Side-chain substitutions in an antibody Fv directed at UPF0386 protein HNE_3437

The site on UPF0386 protein HNE_3437 from Hyphomonas neptunium posed a problem of mixed chemistry. Its helices and loops placed arginines, aspartates and amides among aliphatic and aromatic side chains, so a binder had to cover nonpolar surface while accommodating charges of both signs. All structures and outcomes described here were computed, and none was tested by experiment.

Target: MDISRAEQRILHLLAQGGRIDLVRDEAGKLTDAHCYSRDGWRYTGLDMALFRKLKRRRTIASERGQPYRITRRGLQLVRSQPDNC

Starting Fv: VH: QVQLQQSGTELMRPGASVKISCKAFGYTFTSYSMNWMKQRPGQGLDWIGYIYVENDFTTNNRKFKGKATLTVDRSSSTAYMELSSLTSEDSAVYYCARGFIFSSPLDYWGQGTLVTVSA VL: DIVLTQSPTYLAVSLGQRATISCRASESVIIFDIDALHWYQQKPGQPPKLLIYRASNLASGIPARFSGSGSRTDFTLTINPVETDDVATYYCQQSSFFTSTFGSGTKLEIK

Binder residues are marked HC (heavy chain) or LC (light chain) and numbered sequentially along each chain; unmarked residues belong to the target. Each step was compared with the reference, the best design up to that point, initially the starting Fv.

The first step, HC Y52L in CDR-H2, was disfavored by the calculation. HC Tyr52 had rested against Gln16 and Arg38, hydrogen bonding to the backbone of the former and to the latter. Leucine cannot make such side-chain bonds, but the variant could not be placed reliably on the target, so its contacts remained unknown.

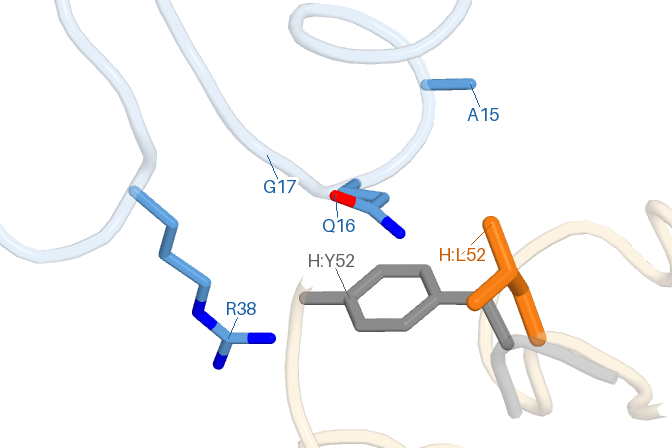
HC Y52L with Ala15, Gln16, Gly17 and Arg38; in close-ups the old side chain is gray, the new one orange and target residues blue. The close-ups each come from a single predicted structure, whose polar contacts are dashed; the discussion ignores those that don't recur across predictions.

With HC F57L and LC F98A together, predicted affinity fell. HC Phe57 in CDR-H2 had covered His12, Ala15, Leu75 and Val78, which leucine only grazed. LC Phe98 in CDR-L3 had spanned Arg5, Gln8, Arg9, His12 and Cys85, whereas alanine reached only His12. Reduced packing was the likely cause, although it could not be apportioned between the two positions.

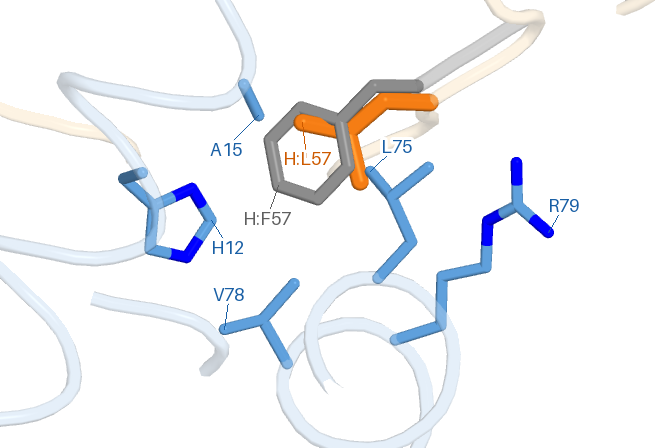
HC F57L with His12, Ala15, Leu75, Val78 and Arg79.

The CDR-L3 pair LC F98W and LC T99K was predicted to be beneficial. Tryptophan kept the packing on Arg5, Gln8, Arg9 and His12, while lysine exchanged threonine's contact with Cys85 for a hydrogen bond to the Asp83 backbone. HC Thr58 and HC Thr59 also gained hydrogen bonds to Asn84. A firmer hold on the target's C-terminus may have explained the gain, and the pair entered the reference.

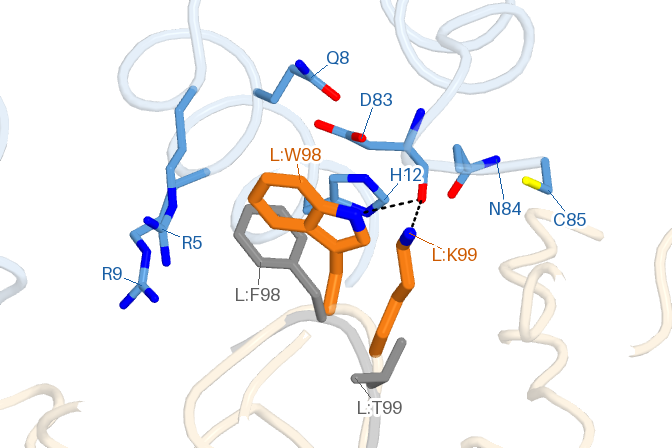
LC F98W and LC T99K with Arg5, Gln8, Arg9, His12, Asp83, Asn84 and Cys85.

Combining HC T58I with the reversion LC W98F had a negative predicted effect. Isoleucine preserved the backbone hydrogen bond from this CDR-H2 position to Asn84, but the smaller ring at LC 98 no longer reached Arg5, and LC Phe97 lost that residue too. Either poorer coverage of Arg5 or removal of the threonine hydroxyl could have been responsible.

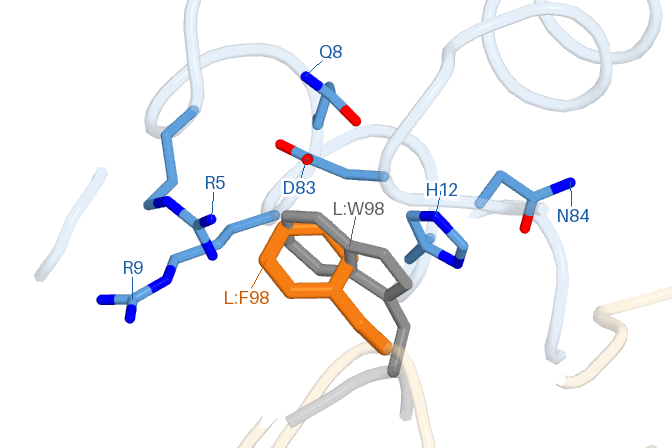
LC W98F with Arg5, Gln8, Arg9, His12, Asp83 and Asn84.

HC F100M in CDR-H3 was predicted to be neutral and was not retained. Phenylalanine had lain against Asp39, whereas methionine made only glancing contact with Gln16, Arg38 and Asp39. The HC Glu54 salt bridge to Arg38 and the HC Phe102 backbone bond to Gln16 also disappeared. The ring thus seemed dispensable beside this charged loop.

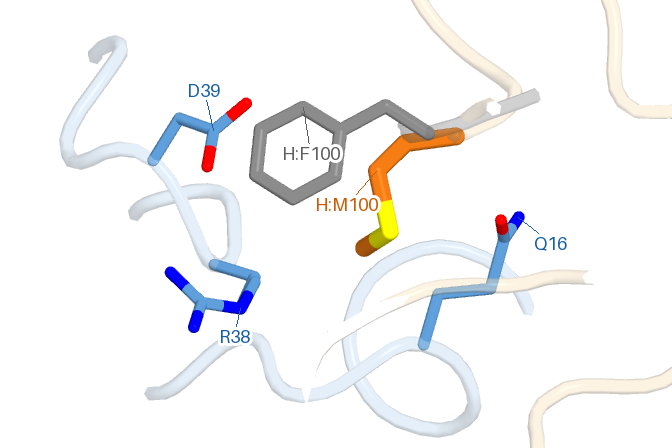
HC F100M with Gln16, Arg38 and Asp39.

Predicted affinity fell with HC T59R in CDR-H2. Threonine had touched His12 and hydrogen bonded to Asn84; arginine bonded to His12 instead. The backbones of HC Thr58 and HC Asn60 also released Asn84, and although LC Lys99 gained a salt bridge to Asp83, LC Asp1 came close to that same negative charge. The long side chain apparently disrupted a network that suited a short polar one.

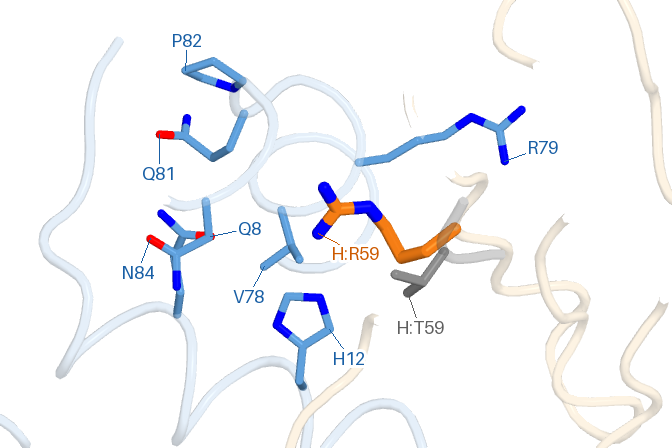
HC T59R with Gln8, His12, Val78, Arg79, Pro82 and Asn84.

The calculation disfavored HC T58V combined with HC F100W. Valine, shaped like threonine but nonpolar, only brushed Arg79 and Asn84, and the backbone bond to Asn84 was lost. Tryptophan contacted Asp39 as phenylalanine had, adding no new partner, and the HC Glu54 salt bridge broke. Both nonpolar replacements of HC Thr58 had now appeared in disfavored pairs, though neither had been tested alone.

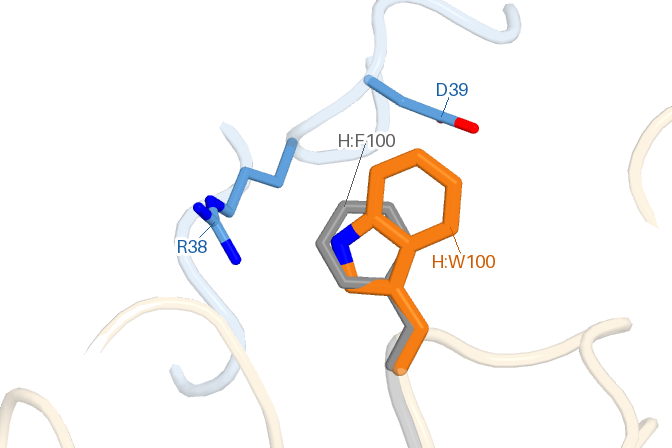
HC F100W with Arg38 and Asp39.

HC I101K in CDR-H3 with LC F97Y in CDR-L3 left predicted affinity essentially unchanged, and the reference stood. Isoleucine had scarcely engaged the target, whereas lysine lay along Ser37, Asp39 and Trp41 and formed a salt bridge with Asp39. Tyrosine kept Arg5 but lost Arg9, and the bonds from HC Glu54 to Arg38 and HC Phe102 to Gln16 were absent. Gains and losses may have canceled.

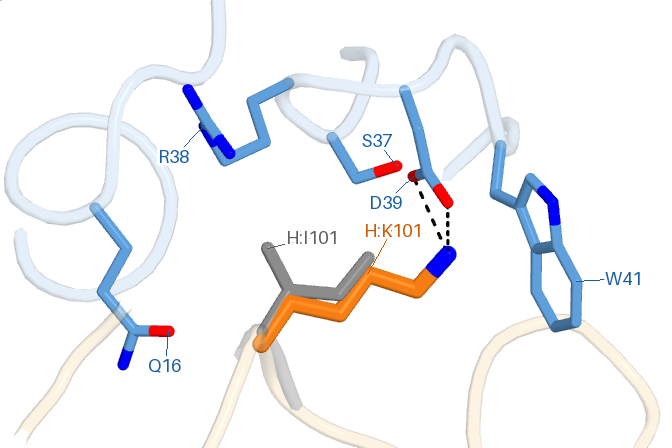
HC I101K with Gln16, Ser37, Arg38, Asp39 and Trp41.

The next step, HC Y52E with HC I101V, was predicted to be deleterious. The Fv adopted a different pose, in which glutamate left tyrosine's partners Gln16 and Arg38 for Arg9 and Tyr43, and valine met Arg9 and His12. The seemingly complementary pairing of glutamate with Arg38 therefore did not form, and the rearrangement obscured each substitution's role.

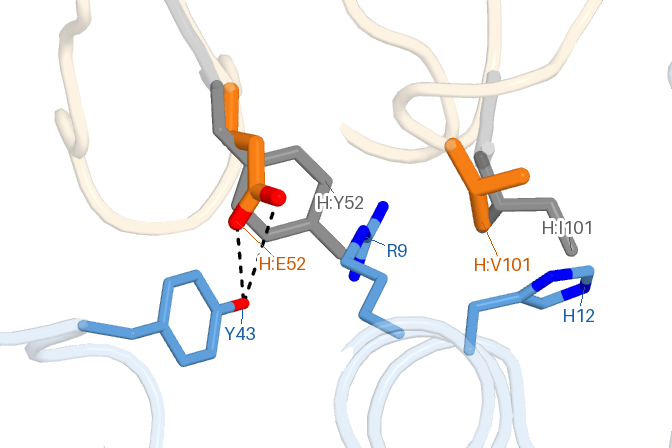
HC Y52E and HC I101V with Arg9, His12 and Tyr43, the old binder laid onto the new pose.

For HC I101T alone, the predicted effect was positive. Where isoleucine had made marginal contacts, threonine hydrogen bonded to Gln16. HC Tyr52 and the HC Phe100 backbone made new contacts with Arg38, while the HC Glu54 salt bridge and two other bonds to Gln16 were lost. A small hydroxyl-bearing residue appeared to suit this polar surroundings better than a hydrocarbon, and it joined the reference.

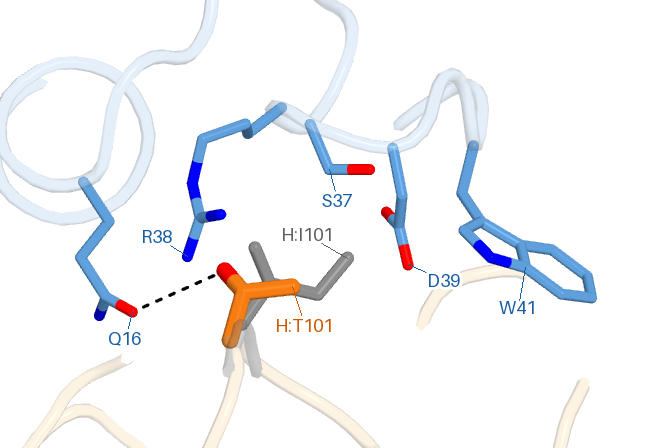
HC I101T with Gln16, Ser37, Arg38, Asp39 and Trp41.

HC F57P made predicted affinity fall sharply. Phenylalanine had bridged His12, Ala15, Leu75, Val78 and Arg79, but proline retained only Ala15 and Leu75. A new backbone bond from HC Asp56 to Arg79 did not compensate. Proline probably left much of this largely nonpolar patch uncovered, and may also have constrained the loop.

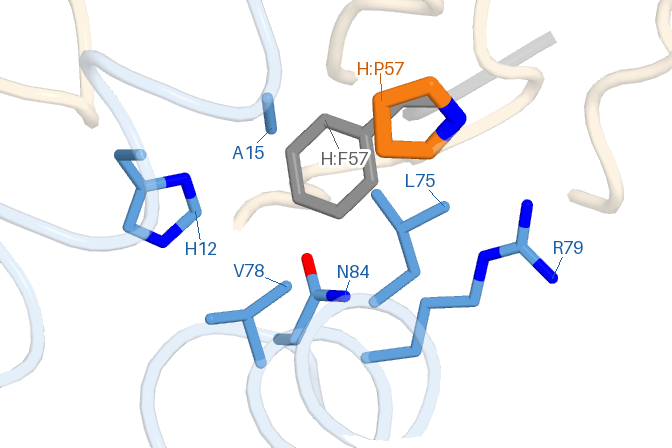
HC F57P with His12, Ala15, Leu75, Val78, Arg79 and Asn84.

In CDR-H1, HC S31E was neutral by the calculation and was not adopted. Both serine and glutamate hydrogen bonded to Arg38 through the backbone, an interaction that need not depend on the side chain. The added carboxylate formed no salt bridge.

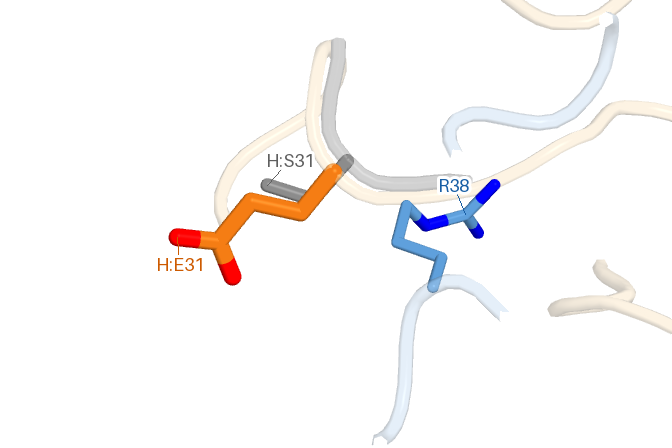
HC S31E with Arg38.

HC F100K with LC I34K in CDR-L1 produced no clear predicted change, so neither was kept. At HC 100, lysine gave up phenylalanine's contacts with Arg38 and formed a salt bridge with Asp39. At LC 34, lysine leaned on Trp41 as isoleucine had, presumably through its methylene chain. Two bonds to Gln16 returned, while LC Phe97 lost Arg9.

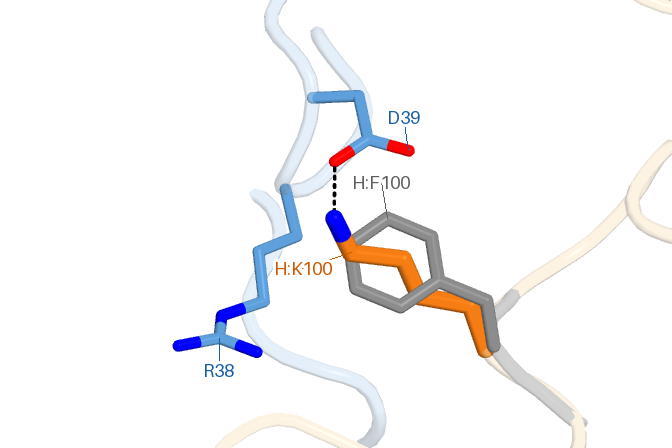
HC F100K with Arg38 and Asp39.

When HC Y52L was paired with LC I34K, predicted affinity rose, and both entered the reference. Leucine packed against Ala15 and Gln16, giving up tyrosine's hold on Arg38, and lysine again lay on Trp41. HC Glu54 regained its salt bridge to Arg38, and HC Phe102 its backbone bond to Gln16. Leucine may have freed Arg38 for the carboxylate, but it had been disfavored alone in the starting Fv, so any benefit seemed to depend on LC Lys34 or the intervening substitutions.

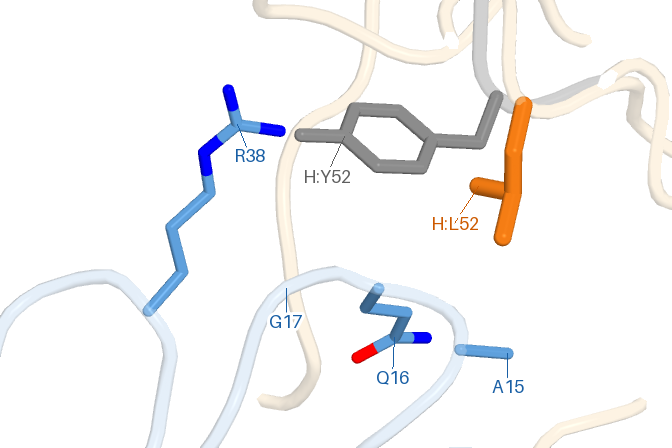
HC Y52L with Ala15, Gln16, Gly17 and Arg38.

The calculation favored HC F100R with HC S103A, both in CDR-H3. Arginine kept phenylalanine's packing on Arg38 and Asp39 and added a salt bridge to Asp39, despite the nearby positive charge of Arg38. Alanine contacted Trp41, where serine had had no stable partner, and HC Thr101 again bonded to Gln16. Since lysine had made the same salt bridge in a neutral pair, charge alone might not have explained the gain. Both substitutions were carried forward.

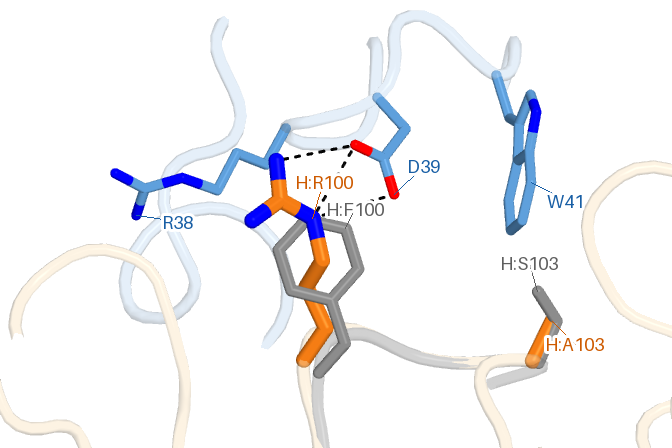
HC F100R and HC S103A with Arg38, Asp39 and Trp41.

HC F102W in CDR-H3 with LC S96D in CDR-L3 was predicted to be strongly deleterious. HC Phe102 had sat against His12, Leu13 and Gln16, while LC Ser96 had only skimmed Arg9. No dependable pose was obtained for the variant. The larger ring may not have fitted against the helix, but the new carboxylate could also have been responsible.

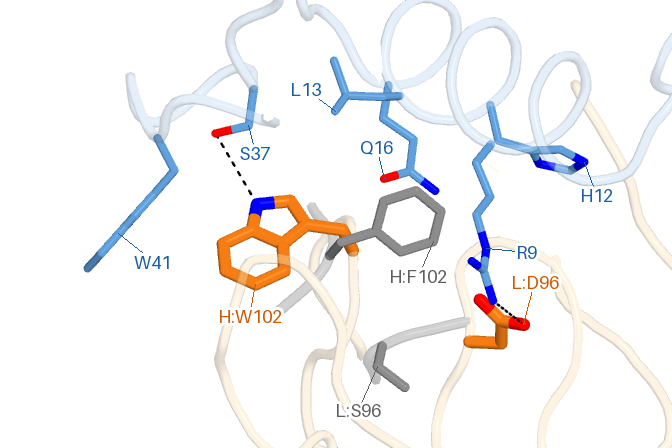
HC F102W and LC S96D with Arg9, His12, Leu13, Gln16, Ser37 and Trp41.

The predicted effect of HC F57D was negative. Aspartate formed a salt bridge with Arg79 and still touched Leu75, but abandoned His12, Ala15 and Val78. HC Thr58 lost its bonds to Arg79 and Asn84, and LC Trp98 its bond to the Asp83 backbone. As with proline, a new polar interaction apparently could not replace the aromatic coverage.

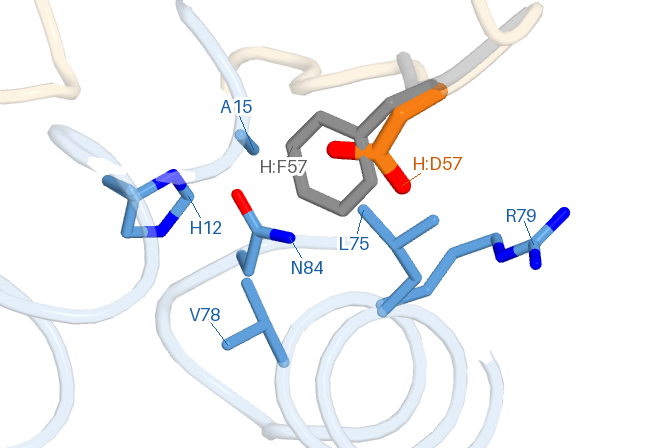
HC F57D with His12, Ala15, Leu75, Val78, Arg79 and Asn84.

The best design carried HC Y52L, F100R, I101T and S103A, together with LC I34K, F98W and T99K. Its predicted affinity was far above that of the starting Fv, and its interface was modeled with confidence.

Final Fv: VH: QVQLQQSGTELMRPGASVKISCKAFGYTFTSYSMNWMKQRPGQGLDWIGYILVENDFTTNNRKFKGKATLTVDRSSSTAYMELSSLTSEDSAVYYCARGRTFASPLDYWGQGTLVTVSA VL: DIVLTQSPTYLAVSLGQRATISCRASESVIIFDKDALHWYQQKPGQPPKLLIYRASNLASGIPARFSGSGSRTDFTLTINPVETDDVATYYCQQSSFWKSTFGSGTKLEIK

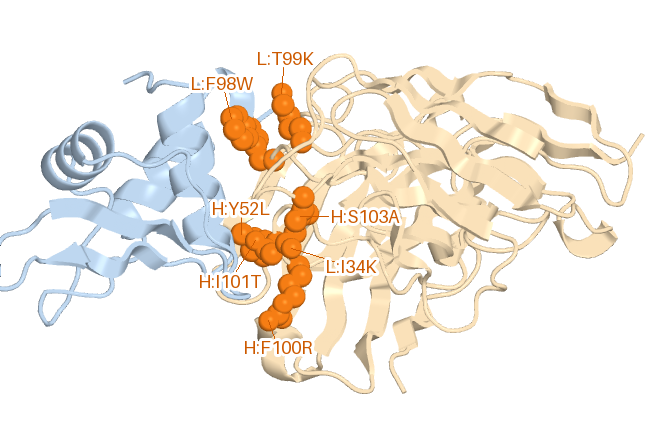
The final complex, with the target pale blue, the binder pale orange and side chains that differ from the start as orange spheres.

Overall, the predictions favored aromatic rings against the target's helices: phenylalanine at HC 57 over His12, Ala15, Leu75, Val78 and Arg79, and, on evidence from paired substitutions, phenylalanine at HC 102 beside Leu13 and tryptophan at LC 98 along Arg5 to His12. They favored short polar side chains near amides, with HC Thr101 at Gln16 and HC Thr58 and HC Thr59 at Asn84, supported by LC Lys99 on the C-terminal backbone. Around Arg38, Asp39 and Trp41, the preferred combination was HC Glu54 and HC Arg100 as counter-charges, HC Ala103 and LC Lys34 against the indole, and HC Leu52 nearby, although none was shown to help alone. The predictions argued against shrinking HC 57, placing arginine at HC 59, making HC 58 nonpolar or combining HC Trp102 with LC Asp96, and against gaining a salt bridge at the cost of established packing or hydrogen bonds.